# Fitting a minibinder to a TerB family protein

The surface in question lay on a tellurite resistance TerB family protein from unclassified Schitoviridae, possibly a single domain of it. It ran from greasy side chains near the N-terminus, along a helix, to a patch rich in charged residues.

Target sequence: MFGKLFNRGKVAAKKLENRDQVEATIAGGVLLGWADGDFSADEVKALESALTNNENLSHFSTEIPAMVEKFNAFMESGPTLGRVKVLKEIRDLKGDEEASIEVMATLIDIAQADGDVADVERKVLETIARELGLSLSMFGL

Starting minibinder, 82 residues: ESELERIIRELQAVIRRIARRIRILRRKLRDSGGDDPDVKVRRQTLRYLLGLLRELRRALAIARAMLRAERRHHHHHHHHHH

Predicted complex (target, then binder):
């Protein structure tokens, strides 16, 4: 009686929750790229590659470049307003603790790819963690 | 917890998840610029979710009615086992 409808509801919700998690991850990556006030074309391509190669994002690999370009365009058109728009994508995930932890872990891995996390990147990560209702200390930082 | 009580709890949880998705989509549509390529797809998705939410809420109402009926039959100790 209820099984088919219940499954439709679960599948629809999960699909959109997964997409929001991917969008939040990509938005966070773009914010990290802009941490020092600039994000070069070479750095954009490096971010796209890192995200596309990430196992947790593999189901969206063909969409990743377009999402990166969209969020980067917000920042390029006006960093103050762009930051507000990009943070809204992250805020959509607040209340989903498992997804939020996975987003933070992925962003920290990206920031640590070249070694130590720079102070400006740490401040961006702290901002993102706060938007998700988490603390950066949960991740050993 | 009876099977109907479990079904009710699970329906409520899915309804909350779908309602949250609807709120997020509405906000994204309000915030969209005229050239956002996702507007059409988001509107289609929103219409689908609104219909789905309506169906889920109807199912919840039916499940609650069935639970009330089951509880009345339990209290009466009906001799309808044949």
């Amino acid at each position: 009686m209820f099984g088919k409808l219940f499954n439709r509801g679960k599948v629809a919700a999960k699909k959109l929750e997964n997409r929001d998690q991917v969008e939040a991850t990509i938005a966070g990556g773009v914010l990290l790229g802009w941490a020092d006030g600039d994000f070069s074309a070479d750095e954009v391509k490096a971010l796209e590659s890192a995200l596309t190669n990430n196992e947790n994002l593999s189901h969206f690999s063909t969409e990743i470049p377009a999402m990166v370009e969209k969020f980067n365009a917000f920042m390029e058109s006006g960093p103050t307003l762009g930051r507000v728009k990009v943070l809204k994508e992250i805020r959509d995930l607040k209340g989903d603790e498992e997804a939020s932890i996975e987003v933070m872990a992925t962003l920290i891995d990206i920031a640590q790819a070249d070694g130590d996390v720079a102070d400006v990147e740490r401040k961006v990560l702290e901002t993102i963690a706060r938007e998700l209702g988490l603390s950066l200390s949960m991740f050993g930082l | 917890e009876s099977e109907l009580e479990r079904i009710i709890r699970e329906l409520q949880a899915v309804i909350r998840r779908i309602a949250r998705r609807i709120r997020i989509l509405r906000r994204k549509l309000r915030d969209s610029g005229g050239d956002d390529p996702d507007v059409k797809v988001r509107r289609q998705t929103l219409r689908y979710l609104l219909g789905l939410l309506r169906e889920l809420r109807r199912a919840l109402a039916i499940a609650r009615a069935m639970l009330r009926a089951e509880r009345r039959h339990h209290h009466h100790h009906h001799h309808h086992h044949h």

Every structure and binding effect described here was predicted by computation, and none was measured at the bench.

The binder laid two helices across this surface, reaching from target Phe2 and Phe6, past Leu16, to Asp20, Glu23, Glu89 and Asp92. Each mutant was made from, and compared with, the best design so far, called the reference. Mutations always refer to the binder.

## 1. I7D and L11F

This mutant was expected to be a weaker binder than the start. Binder Ile7 and Leu11, on the first helix, had both rested against target Phe2. In a changed pose, Asp7 formed a salt bridge with target Arg8, and Phe11 met target Leu5. These new contacts apparently did not make up for the old arrangement.

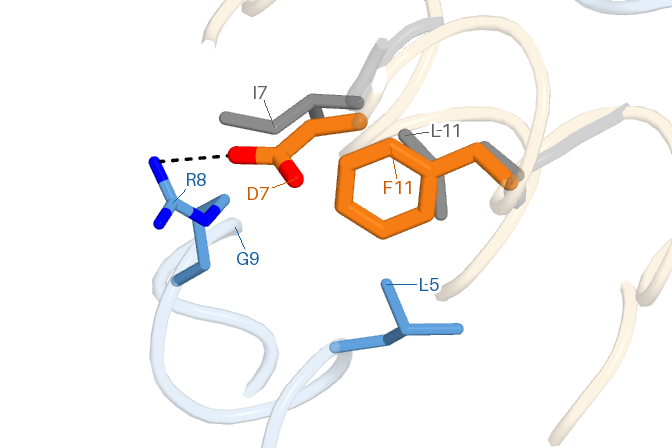
I7D and L11F near target Leu5, Arg8 and Gly9, with the old binder laid onto the new pose, old side chains gray, new ones orange and target residues blue. Here and below, any dashes link polar atoms that lie close in one sampled model; a bond that most other predictions lack is treated as absent in the text.

## 2. V14Q and R20H

Together, these were predicted to weaken binding greatly. On the first helix, Val14 had nestled against target Phe6 and Gly9, while Arg20 hydrogen-bonded to the backbone of target Asp92 and Lys94. Neither replacement kept a lasting contact, and the pose changed. Glutamine may have been too polar for its spot, or histidine too short.

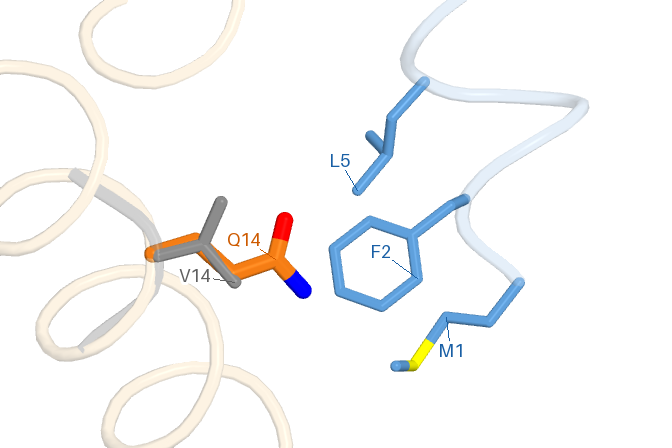
V14Q with target Met1, Phe2 and Leu5, the old binder overlaid on the new pose.

## 3. D31E and L52R

A weaker binder was expected here. Binder Asp31 had paired with target Lys88, and Leu52, on the second helix, had leaned on target Arg8. The pose shifted, and both replacements lost hold of the target. An arginine beside Arg8 could have been repelled, although the longer acid may also have contributed.

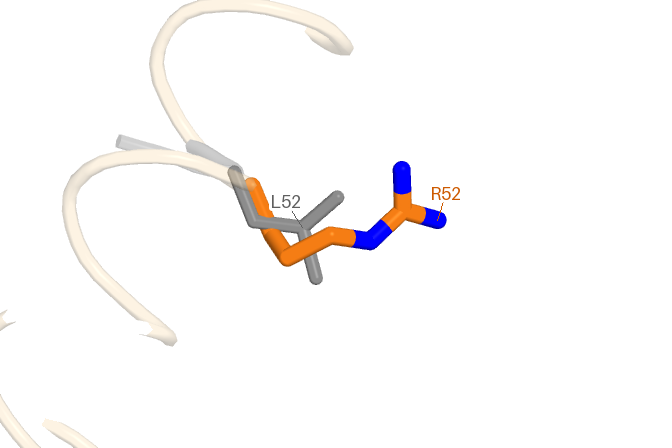
L52R with the old binder laid onto the new pose and no target residue near enough to draw.

## 4. I7D and I62K

This pair was predicted to strengthen binding, and the mutant became the reference. Binder Asp7 lay against target Phe2 and Phe6, where isoleucine had reached only Phe2. On the second helix, Ile62 had just grazed target Phe2, and Lys62 made no consistent contact.

The contacts did not readily explain the gain. Since I7D also appeared in the first mutant, its company evidently mattered.

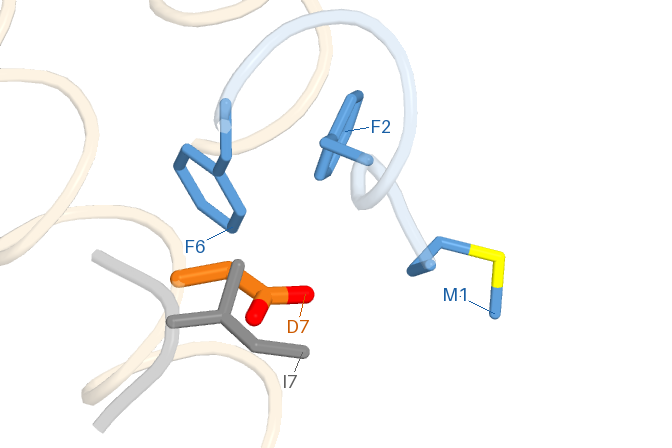
I7D beside target Met1, Phe2 and Phe6.

## 5. R27G and L56K

The mutant was expected to be a much weaker binder. Binder Arg27 had lain along target Lys88 and formed salt bridges with Glu89 and Asp92, while Leu56, on the second helix, covered target Leu5. No reliable pose emerged. Glycine removes a side chain and tends to destabilize helices, and lysine brings charge to a greasy contact, so either could have been responsible.

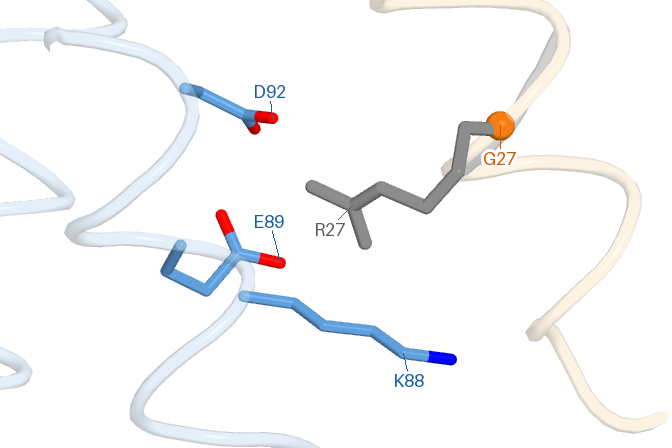
R27G near target Lys88, Glu89 and Asp92, with the mutant placed on the earlier pose.

## 6. R42I and A59S

These second-helix mutations were predicted to weaken binding sharply. Binder Arg42 had paired with target Glu23, despite sitting near the positive Lys70; isoleucine engaged neither. Ser59 still touched target Phe2, as alanine had, but brought a hydroxyl to a nonpolar spot.

Elsewhere, binder Asp7 lost target Phe6, and binder Ile18 lost target Gly9. The lost salt bridge and the added polarity were both plausible causes.

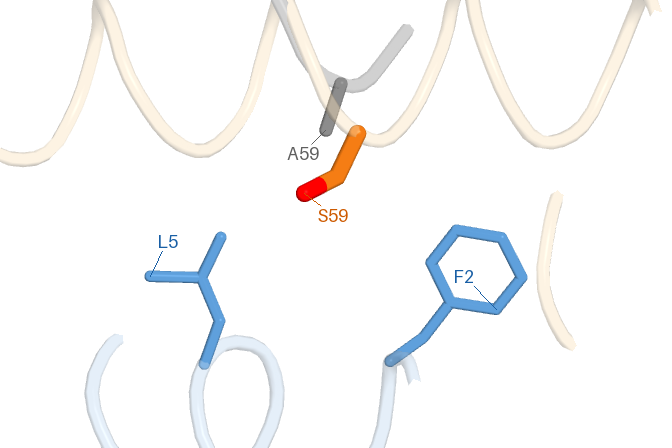
A59S next to target Phe2 and Leu5.

## 7. V14I and R21Q

With these first-helix mutations, the design was expected to be a stronger binder, and it replaced the reference. Binder Val14 had been touching target Gly9 and Lys10, and the larger isoleucine added Phe6. Binder Gln21 kept arginine's contact with target Leu16, gave up Glu17, and exchanged a salt bridge to Asp20 for a hydrogen bond.

Binder Glu10 also gained a salt bridge to target Lys10, and binder Arg20 reached the backbone of target Leu93. A snugger fit seemed likely, though neither mutation could be credited alone.

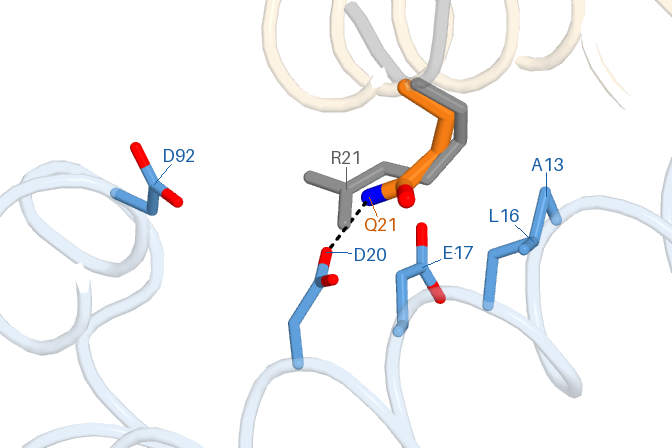
R21Q among target Ala13, Leu16, Glu17, Asp20 and Asp92.

## 8. Q21V and I24Y

The prediction was for a far weaker binder. Binder Val21 touched target Leu16 and Glu17 but could not hydrogen-bond to Asp20. One helical turn along, Ile24 had sat against target Asp20 and Asp92; tyrosine instead contacted Arg19, Asp20 and Glu23, hydrogen-bonding to the last.

Despite new packing elsewhere, binder Arg20 lost its bonds to the target backbone. The bulky ring may have nudged the helix out of place.

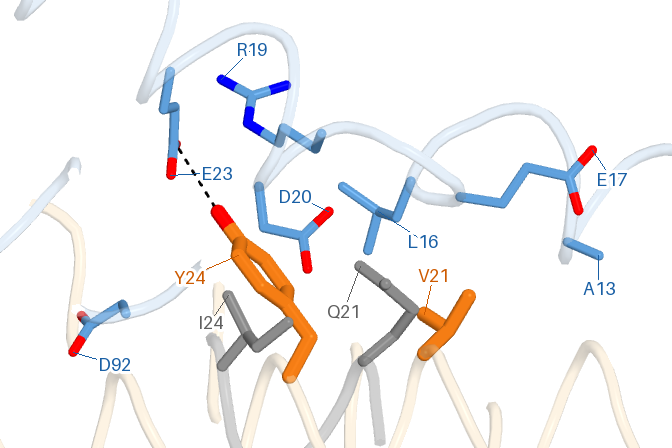
I24Y and Q21V with target Ala13, Leu16, Glu17, Arg19, Asp20, Glu23 and Asp92.

## 9. D31W and L56W

Introducing these tryptophans was predicted to weaken binding. Binder Trp31 traded the salt bridge with target Lys88 for packing against Leu81, Lys85 and Lys88. Binder Trp56 kept leucine's contact with target Leu5, hydrogen-bonded to its backbone and reached Gly9, while binder Leu52 lost target Arg8. Broader contact apparently did not repay what was displaced.

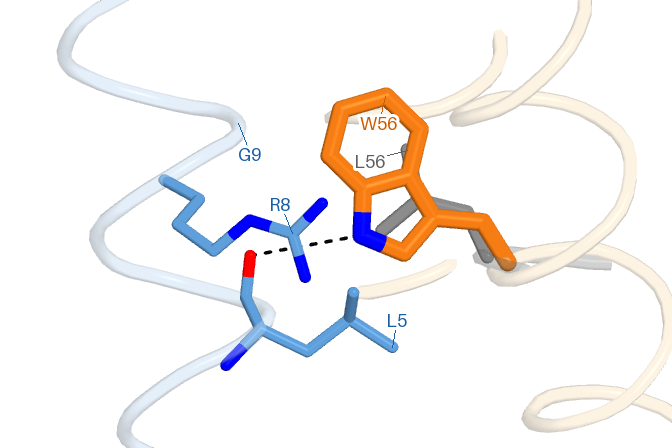
L56W alongside target Leu5, Arg8 and Gly9.

## 10. D7A and R47A

These were predicted to leave binding essentially unchanged, so the reference stayed. Binder Ala7 kept target Phe2 but lost Phe6, and position 47, on the second helix, had no regular partner before or after. Other contacts faded too, including binder Leu11 against target Phe2. The acid at position 7 thus seemed dispensable.

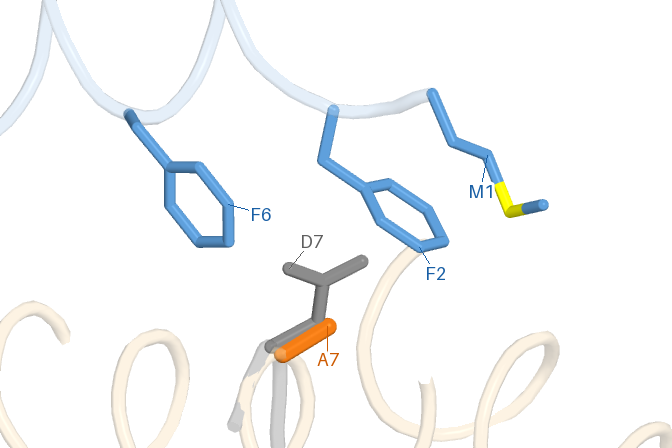
D7A near target Met1, Phe2 and Phe6.

## 11. Q21L and L56K

This combination was expected to give a much weaker binder. No dependable pose was found. Leucine could not reproduce binder Gln21's hydrogen bond to target Asp20, and lysine again replaced the leucine covering target Leu5. Both L56K mutants had fared alike, which cast suspicion on that charge without isolating it.

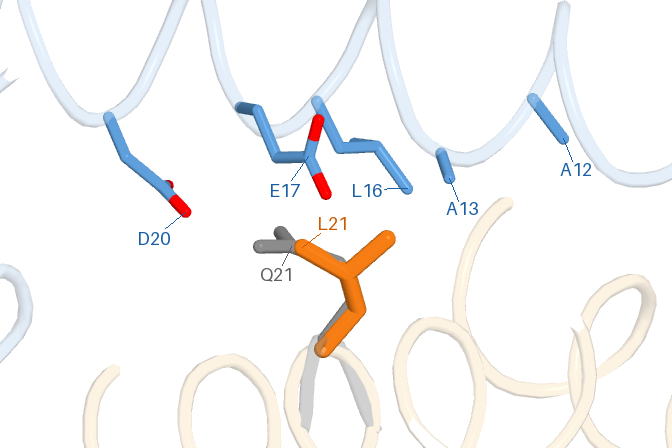
Q21L with target Ala12, Ala13, Leu16, Glu17 and Asp20, the mutant superimposed on the earlier pose.

## 12. E10L and L52F

Predicted binding stayed about level, and the reference was kept. Binder Leu10, on the first helix, retained glutamate's contact with target Phe6 but lost the salt bridge to target Lys10. Binder Phe52 extended leucine's contact with target Arg8 to Leu5 and Gly9, while binder Ile14 slipped off target Phe6. Gains and losses may have cancelled.

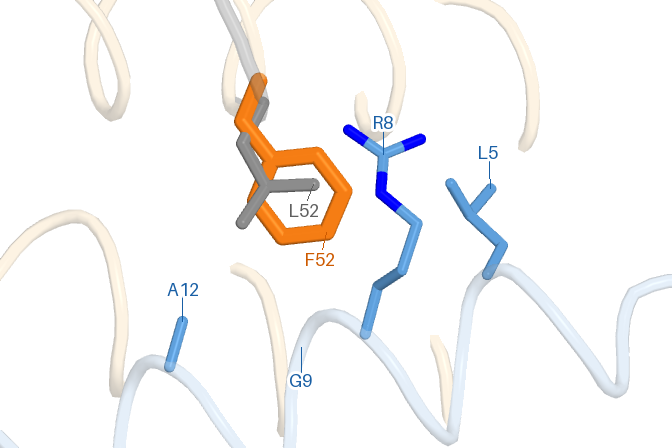
L52F beside target Leu5, Arg8, Gly9 and Ala12.

## 13. E10K and E55D

This mutant was expected to bind about as well as the reference, which remained in place. Binder Lys10 still lay against target Phe6, without the salt bridge. On the second helix, Asp55 preserved glutamate's pairing with target Arg8 and added contact with Leu5. Even charge reversal was tolerated at position 10, suggesting that its salt bridge mattered little.

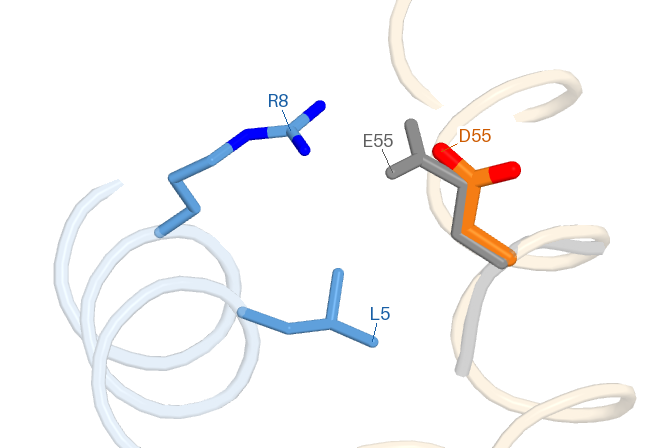
E55D with target Leu5 and Arg8.

## 14. R20N and K28E

These mutations were predicted to weaken binding severely. Binder Asn20 only brushed target Asp92, losing arginine's backbone hydrogen bonds. Binder Lys28, also on the first helix, had formed salt bridges with target Asp20, Glu23 and Glu89. Glutamate instead put negative charge near target Glu23, Glu89 and Asp92, probably turning attraction into repulsion.

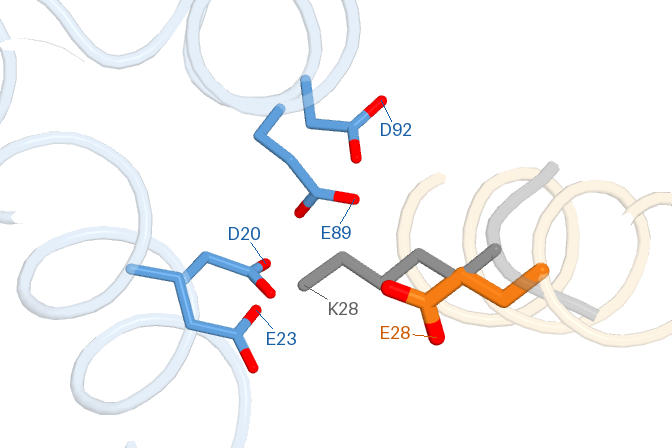
K28E among target Asp20, Glu23, Glu89 and Asp92.

## 15. I24L and R27Y

The mutant was expected to be a weaker binder. Binder Leu24 kept target Asp92 but lost Asp20. Binder Tyr27 still lay along target Lys88, yet lacked arginine's charge for pairing with Glu89 and Asp92. Binder Lys28 also lost target Asp20, so the hold on the acidic patch appeared to loosen.

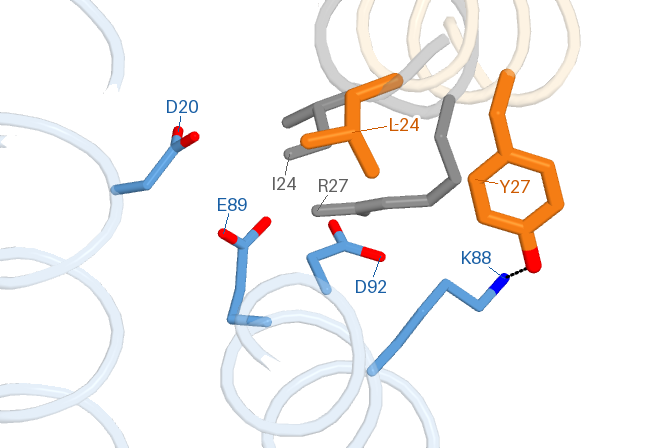
R27Y and I24L near target Asp20, Lys88, Glu89 and Asp92.

## 16. E3H and K28F

A large weakening of binding was predicted. Near the binder's N-terminus, Glu3 had scarcely reached target Met1, and histidine found no stable partner. Binder Phe28 abandoned lysine's salt bridges, and binder Arg27 lost target Glu89. With position 3 so peripheral, the missing charge at 28 was the likelier cause.

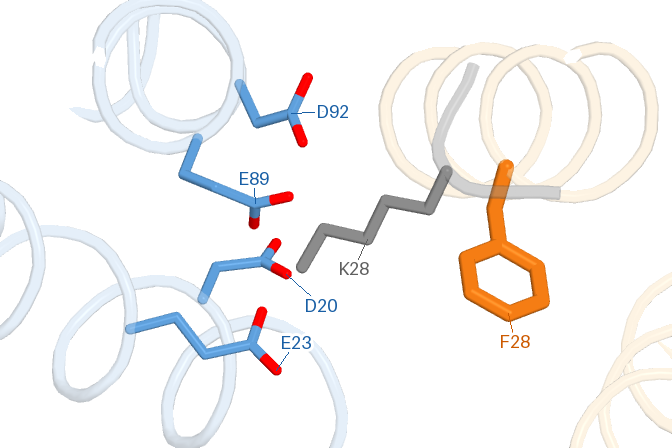
K28F with target Asp20, Glu23, Glu89 and Asp92.

## What this target wants

The best design was mutant 7, carrying I7D, V14I, R21Q and I62K. It was expected to be a far stronger binder than the start, and its interface was modelled with confidence.

Final sequence: ESELERDIRELQAIIRRIARQIRILRRKLRDSGGDDPDVKVRRQTLRYLLGLLRELRRALAKARAMLRAERRHHHHHHHHHH

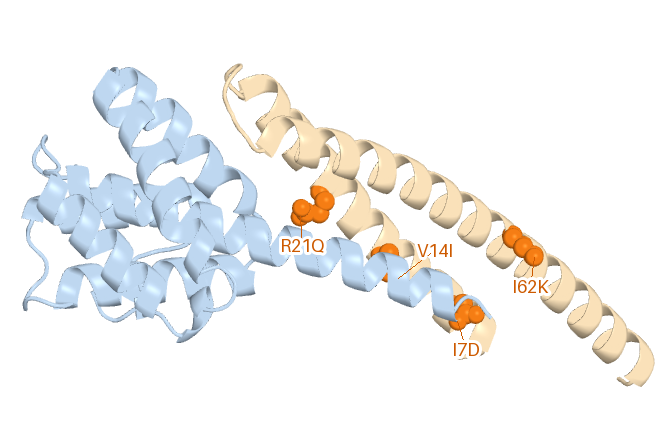
The final complex, with the target pale blue, the binder pale orange and side chains that differ from the start as orange spheres.

Because mutations came in pairs, preferences at single positions remained inferences. Over the target's N-terminal stretch, the predictions favored nonpolar binder side chains: Leu11 and Ile14 against target Phe6, Leu56 against Leu5, and Ala59 against Phe2. Binder position 52 accepted leucine or phenylalanine, position 55 took either acid, and positions 7 and 10 were forgiving.

Toward the charged patch, they favored a polar Gln21 bonding to target Asp20, Ile24 beside it, and a long Arg20 reaching the backbone of target residues 92 to 94. They also favored positive Arg27, Lys28 and Arg42 facing the target's acids, with Asp31 opposite target Lys88.

The changes to avoid, by these predictions, were removing or reversing those charges, adding charge at binder positions 52 or 56, making position 21 greasy, and placing bulky rings at 24 or 56.